# Editing a nanobody against 5-hydroxyisourate hydrolase

The target was 5-hydroxyisourate hydrolase: MNTLSSHVLDTTAGAPASGIAITLTSPNGKRYEGETDEDGRCKTWGVERLAAGTYSLRFHCEEYLLFHHGKSFYPFVDIHFILEEDGGHYHVPLLISPFGFSSYRGS

The starting binder was a 115-residue nanobody: QVQLVESGGALVQPGGSLRLSCAASGFTLSKYLTRWYRQAPGKEREWVAGMLPRSNETSYEDSVKGRFTISRDDARNTVYLQMNSLKPEDTAVYYCNVLSLTHYWGQGTQVTVSS

Predicted complex (target, then binder):
Amino acid sequence: MNTLSSHVLDTTAGAPASGIAITLTSPNGKRYEGETDEDGRCKTWGVERLAAGTYSLRFHCEEYLLFHHGKSFYPFVDIHFILEEDGGHYHVPLLISPFGFSSYRGS
Amino acid sequence: QVQLVESGGALVQPGGSLRLSCAASGFTLSKYLTRWYRQAPGKEREWVAGMLPRSNETSYEDSVKGRFTISRDDARNTVYLQMNSLKPEDTAVYYCNVLSLTHYWGQGTQVTVSS
Repeated sequence: MNTLSSHVLDTTAGAPASGIAITLTSPNGKRYEGETDEDGRCKTWGVERLAAGTYSLRFHCEEYLLFHHGKSFYPFVDIHFILEEDGGHYHVPLLISPFGFSSYRGS
Repeated sequence: QVQLVESGGALVQPGGSLRLSCAASGFTLSKYLTRWYRQAPGKEREWVAGMLPRSNETSYEDSVKGRFTISRDDARNTVYLQMNSLKPEDTAVYYCNVLSLTHYWGQGTQVTVSS
């Protein structure tokens, strides 16, 4: 069983991105909701442990980018990733700007 | 049916003031991100100011910060842009914008700053 966290960094501002809603979709299609805190981190999804399989995070970043920068190329950003059986803790961050993003498996 | 109607645009002298209004129908403005944009002739539309839903938190493009103020009257379902210390560079068509499931735009109101 696995755990998951995320972190959103606003690379245009050079700062954490607070208040971004994130939808976690499990392999069976069940959805869980999280939100980035004042440090841009999301560690809780309303579910304690995650089975193996293919997951996605949808970052609802448009409102954030439009409010802080007046521009967004993205209505949202979806990141798909795989959790292994007994993989432990996974960290899936997002680096975001109005016209670019990056994600990777962090720690 | 969602509709946004801007008004208040006029010809003013440099240093003058105007208040623009954007009246909304078909939805409750306070539930959505509201913004003002402007477009000068031959230029792309640029962001001016924004206001988050349900709060008084506001944001401004650097060139208007301290001169322009966005506000909202929930009873009238209207967002305003108070523009002070107007400069010729502020000459543009001003649009309000609301983000819900999609972007809604008004028709725009012309502001001209000229002696």

The site of interest was a helical stretch of the target comprising acidic Glu62 and Glu63, hydrophobic Leu66 and Phe67, and His68 and His69, followed by Gly70 in a loop. Residues are numbered sequentially along each chain, not by an antibody scheme.

Every structure and binding outcome here was computed rather than measured. Each mutant was built on, and compared with, the best design so far, called the current lead. At first this was the starting nanobody, which could not be placed reliably on the target.

## Mutant 1: p.Leu33Val

The p.Leu33Val mutation compromised predicted affinity for the target. It put a shorter, beta-branched side chain in CDR1, the nanobody's first binding loop. Neither version had a reliable pose, so contacts could not explain the decline. Leu33 stayed.

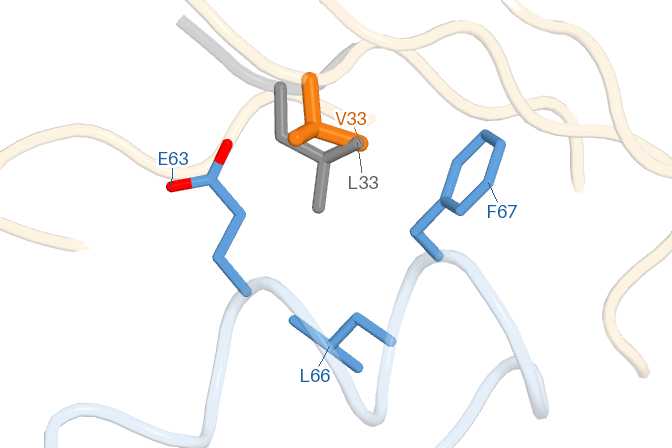
The p.Leu33Val edit, with the old side chain in gray, the new one in orange, and target Glu63, Leu66 and Phe67 in blue. Each close-up shows one of several predicted models, with close polar atoms joined by dashes; the discussion ignores those that don't recur across predictions.

## Mutant 2: p.Leu33Tyr

The p.Leu33Tyr variant showed reduced binding in the prediction. A large aromatic ring at the same position also left the nanobody's placement uncertain, and leucine was again retained.

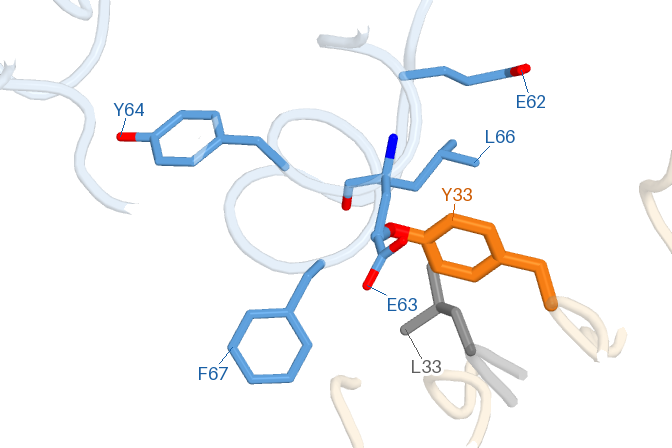
The p.Leu33Tyr edit beside target Glu62, Glu63, Tyr64, Leu66 and Phe67.

## Mutant 3: p.Ser100Ala

The p.Ser100Ala edit was worth a look, because it improved predicted binding. Removing a hydroxyl from CDR3 gave the complex a credible pose, yet Ala100 made no consistent contact with the target. The benefit may have been indirect, perhaps through loop shape. This mutant became the current lead.

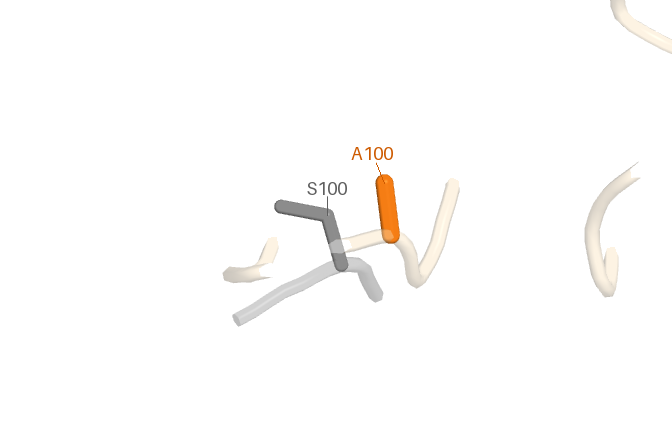
The p.Ser100Ala edit, with no target residue close enough to draw.

## Mutant 4: p.Thr102Glu

With p.Thr102Glu, the modelled complex stayed about as strong as before. Neither threonine nor the negatively charged glutamate engaged the target steadily from this CDR3 position, and the edit was dropped.

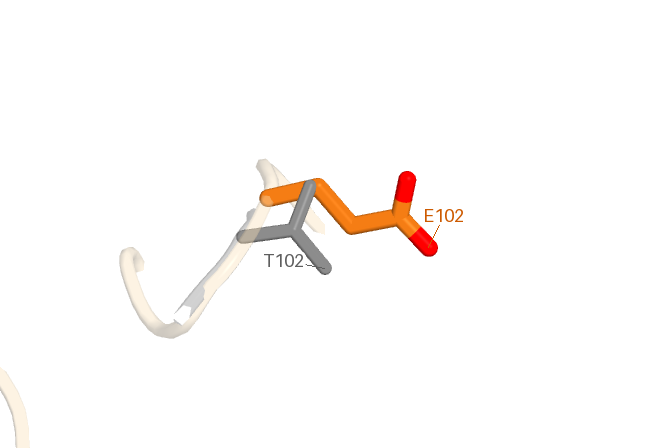
The p.Thr102Glu edit, with no target residue in drawing range.

## Mutant 5: p.Arg35Leu

The p.Arg35Leu mutation greatly boosted predicted affinity. Both side chains rested against target Leu66 from CDR1, but leucine probably suited that hydrophobic partner better because it brought no charge to bury. The nanobody's framework Trp47 also gained a contact with target His68. The edit joined Ala100 in the current lead.

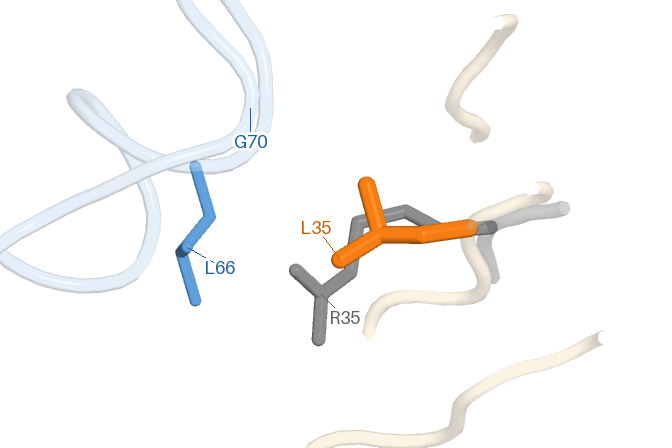
The p.Arg35Leu edit beside target Leu66 and Gly70.

## Mutant 6: p.Thr102Arg

The p.Thr102Arg variant showed essentially unchanged predicted binding. Like threonine and glutamate before it, arginine found no lasting partner on the target, so neither charge helped here. Thr102 stayed.

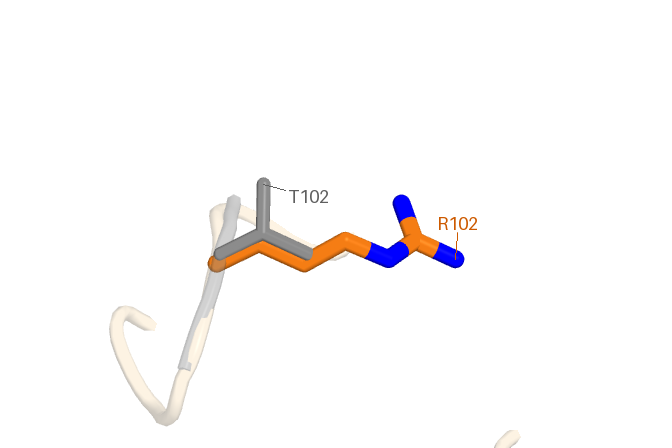
The p.Thr102Arg edit, with no target residue near enough to show.

## Mutant 7: p.Leu99Lys/p.Leu101Asp

The p.Leu99Lys/p.Leu101Asp pair deserved a look, because it improved computed binding. In CDR3, Leu99 had lain against target Glu62, whereas Lys99 formed a salt bridge with it and also touched target Leu66. Lysine can serve both neighbours, having a charged tip on a long hydrocarbon stem.

Binder position 101 made no steady contact before or after. Lys99 was therefore the likelier contributor, though the edits were not tested separately. Both were carried forward.

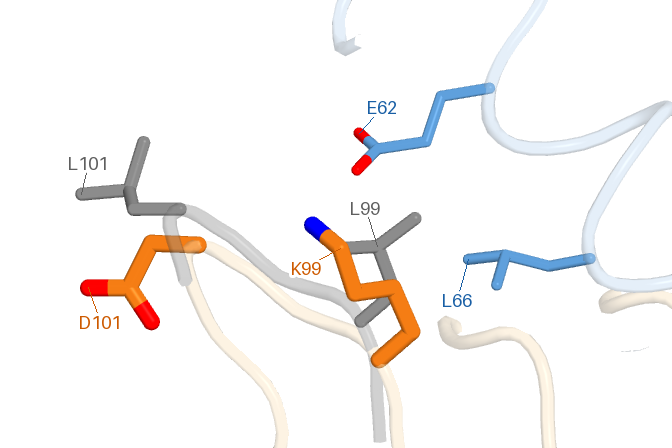
The p.Leu99Lys/p.Leu101Asp edits with target Glu62 and Leu66.

## Mutant 8: p.Thr58Ser/p.Lys99Ile

Owing to p.Thr58Ser/p.Lys99Ile, the modelled complex weakened. Ile99 still met target Leu66 but lost the salt bridge to Glu62, and binder His103 lost its own contact with Leu66. In CDR2, position 58 only grazed target Phe67 with either side chain. The missing charge pair was a plausible cause, although the double edit left that unproven. Neither edit was kept.

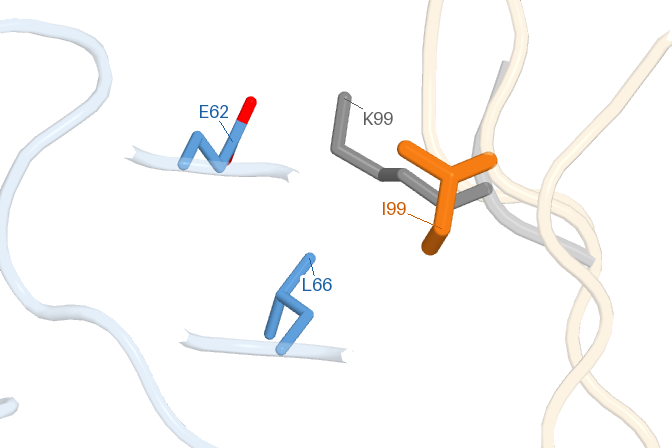
The p.Lys99Ile edit beside target Glu62 and Leu66.

## Mutant 9: p.Leu52His/p.Ser59Thr

The p.Leu52His/p.Ser59Thr mutations left predicted affinity about where it was. In CDR2, Leu52 had touched target Glu63 and Phe67, while His52 reached only Phe67. Thr59 preserved serine's packing and backbone hydrogen bond with target Phe67 and added a contact with His68. Binder Arg54 also gained a salt bridge to target Glu63. Gains and losses may have cancelled, and the current lead stood.

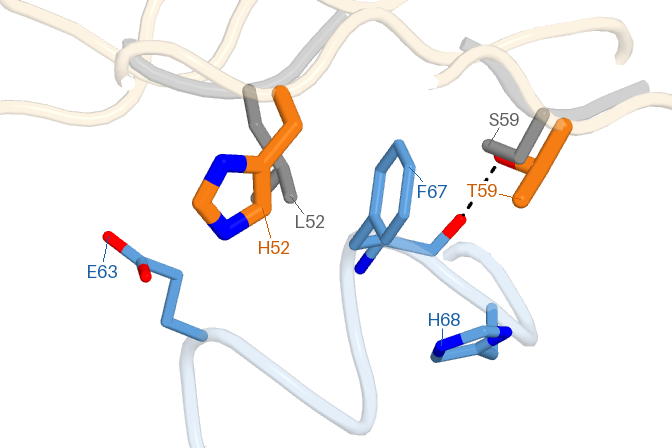
The p.Leu52His/p.Ser59Thr edits with target Glu63, Phe67 and His68.

## Mutant 10: p.Leu33Phe

The p.Leu33Phe variant showed sharply reduced predicted binding. In the current lead, Leu33 nestled against target Leu66 and Phe67, but with phenylalanine no dependable pose remained. Since valine and tyrosine had also fared worse in the starting design, this position seemed to need leucine's size and shape as well as its hydrophobicity. Leu33 stayed.

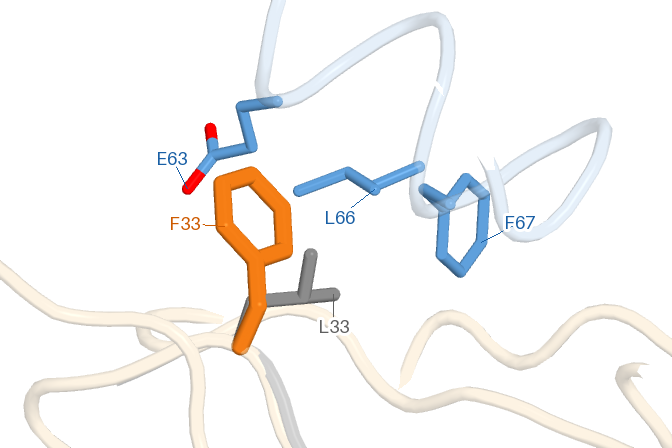
The p.Leu33Phe variant laid onto the earlier design's pose, beside target Glu63, Leu66 and Phe67.

## Mutant 11: p.Gly50Met

The p.Gly50Met edit was worth a look, because it severely impaired predicted binding. Gly50 in CDR2 had only brushed target Phe67, yet with methionine the nanobody could no longer be placed reliably. Glycine has no side chain and may have been leaving room for the target to approach. The edit was discarded.

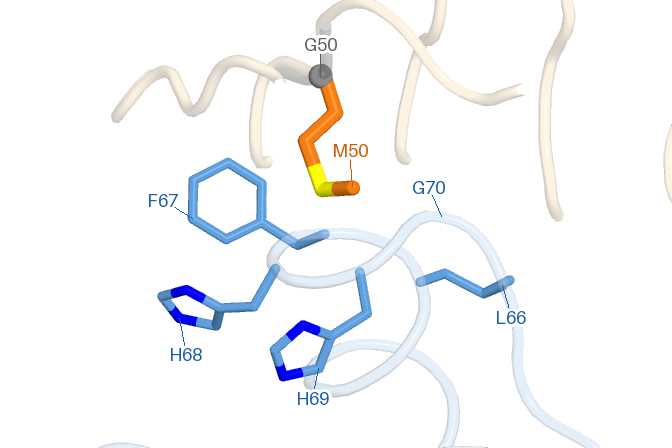
The p.Gly50Met variant laid onto the earlier design's pose, with target Leu66 through Gly70.

## Mutant 12: p.Gly50Leu/p.Leu52Ala

Owing to p.Gly50Leu/p.Leu52Ala, the predicted complex weakened greatly and lost its defined pose. Crowding at binder position 50 would fit the methionine result, but the mutant also trimmed Leu52, which had leaned on target Glu63 and Phe67. Either edit could have done the damage, and neither was kept.

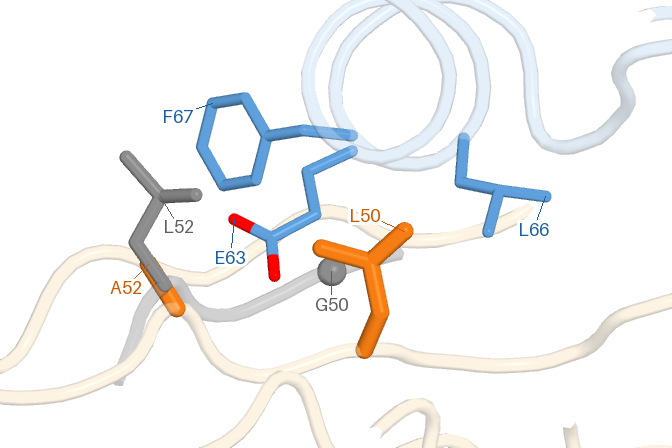
The p.Gly50Leu/p.Leu52Ala edits with target Glu63, Leu66 and Phe67.

## Mutant 13: p.Leu29Ile

The p.Leu29Ile mutation spared predicted affinity without improving it. Neither isomer made steady contact with the target from this part of CDR1, and Leu29 remained.

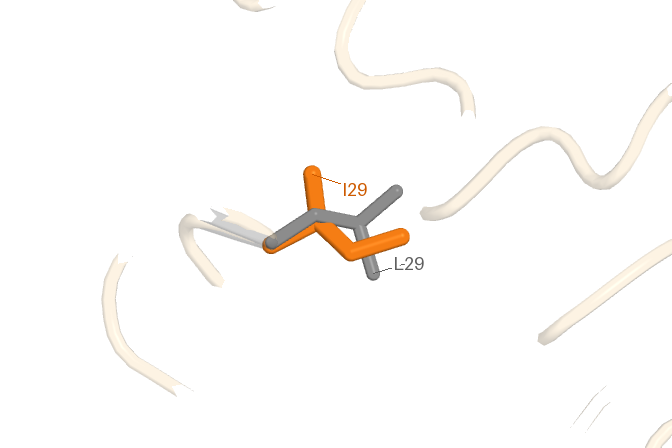
The p.Leu29Ile edit, with no target residue close enough to draw.

## Mutant 14: p.Thr102Arg

The p.Thr102Arg variant, now built on a lead containing Lys99 and Asp101, again showed little change in computed binding. Despite its new CDR3 neighbours, position 102 still had no consistent target contact with either side chain. Threonine was retained.

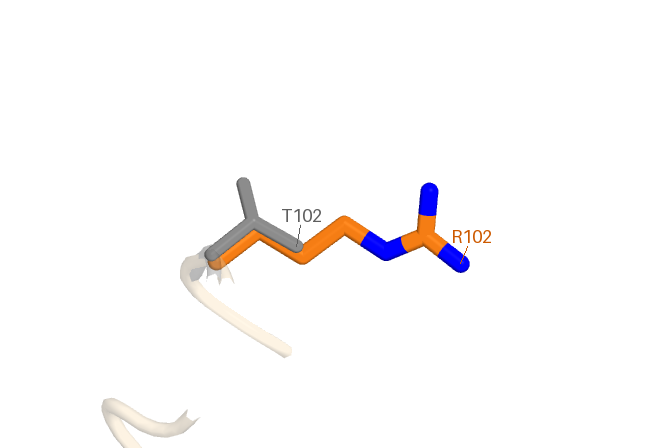
The p.Thr102Arg edit, with no target residue in drawing range.

## Mutant 15: p.Leu35Trp/p.Met51Trp

The p.Leu35Trp/p.Met51Trp pair deserved a look, because it badly impaired predicted binding. Binder Leu35 had sat against target Leu66, while Met51 in CDR2 had skimmed target Phe67. With two tryptophans, no trustworthy pose emerged. Excess bulk was a likely cause, though it could not be pinned on either position. Both edits were dropped.

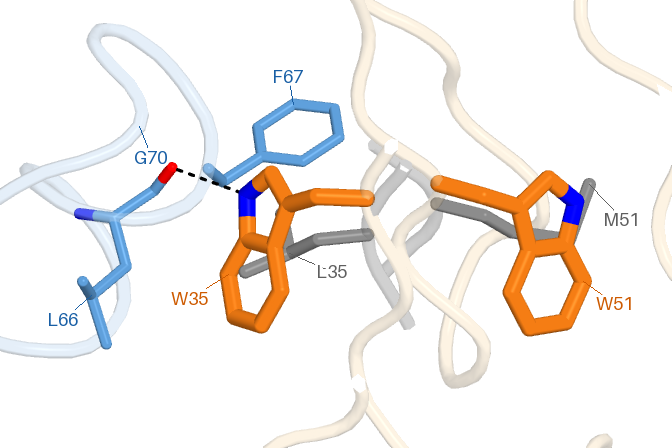
The p.Leu35Trp/p.Met51Trp edits with target Leu66, Phe67 and Gly70.

## Mutant 16: p.Arg54Asn

With p.Arg54Asn, the modelled complex held about as well as before. Although Arg54 in CDR2 had formed a salt bridge in mutant 9, it had no steady target contact in the current lead. Asparagine made none either and was not adopted.

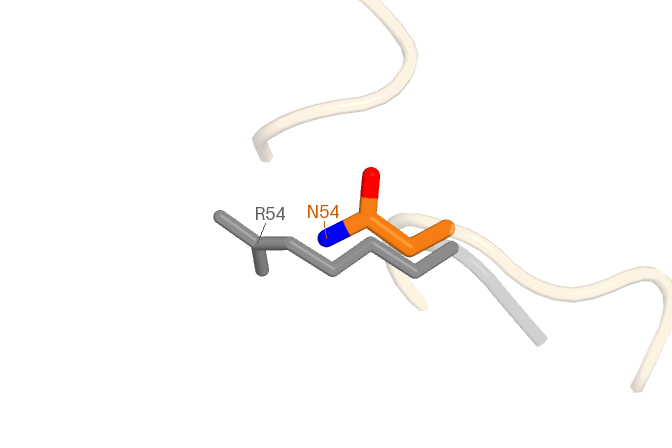
The p.Arg54Asn edit, with no target residue near enough to show.

## Mutant 17: p.Ser59Arg

The p.Ser59Arg mutation compromised predicted affinity. Arginine lay against target Phe67 and His68 but gave up serine's hydrogen bond to the Phe67 backbone. Threonine had preserved that bond in mutant 9, suggesting that a small hydroxyl side chain mattered more here than extra packing. Ser59 stayed.

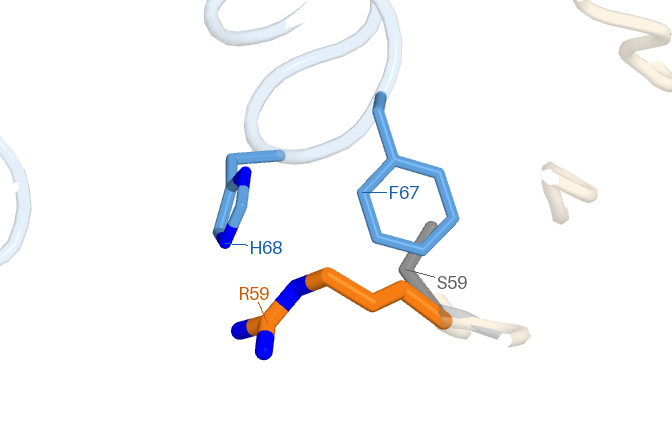
The p.Ser59Arg edit beside target Phe67 and His68.

## The final design

The best design was mutant 7, carrying p.Arg35Leu/p.Leu99Lys/p.Ser100Ala/p.Leu101Asp. It had a confidently modelled interface and was predicted to bind far better than the starting nanobody.

Its sequence was: QVQLVESGGALVQPGGSLRLSCAASGFTLSKYLTLWYRQAPGKEREWVAGMLPRSNETSYEDSVKGRFTISRDDARNTVYLQMNSLKPEDTAVYYCNVKADTHYWGQGTQVTVSS

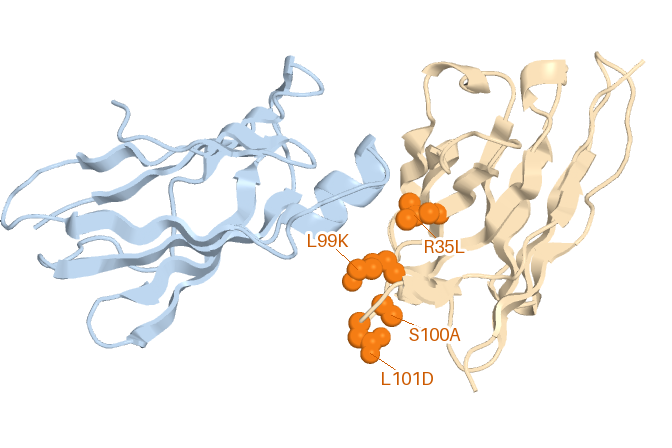
The whole final complex, with the target in pale blue, the binder in pale orange, and side chains that differ from the start as orange spheres.

## What this target wants from a binder

The predictions favored a close hydrophobic fit around target Leu66 and Phe67. Binder Leu33 touched both, Leu35 and His103 met Leu66, and Leu52 and Glu57 met Phe67. Leucine outperformed every alternative tried at binder position 33 and was far preferable to arginine at 35. The nanobody's framework, never edited, extended the interface: Tyr37 hydrogen-bonded to the backbone of target Gly70, and Trp47 lay along target His68, His69 and Gly70.

Around that core, the models favored two polar features: lysine at binder position 99 to pair with target Glu62, and a small hydroxyl side chain at 59 to bond with the target's Phe67 backbone. The case for lysine rested on paired edits. Alanine at binder position 100 also helped, for reasons the contacts did not reveal.

The predictions argued against aromatic rings at binder position 33, a large side chain in place of Gly50, arginine at 59, and tryptophans at 35 and 51 together. They offered little reward for the edits at 29, 54 and 102, positions with no steady hold on the target.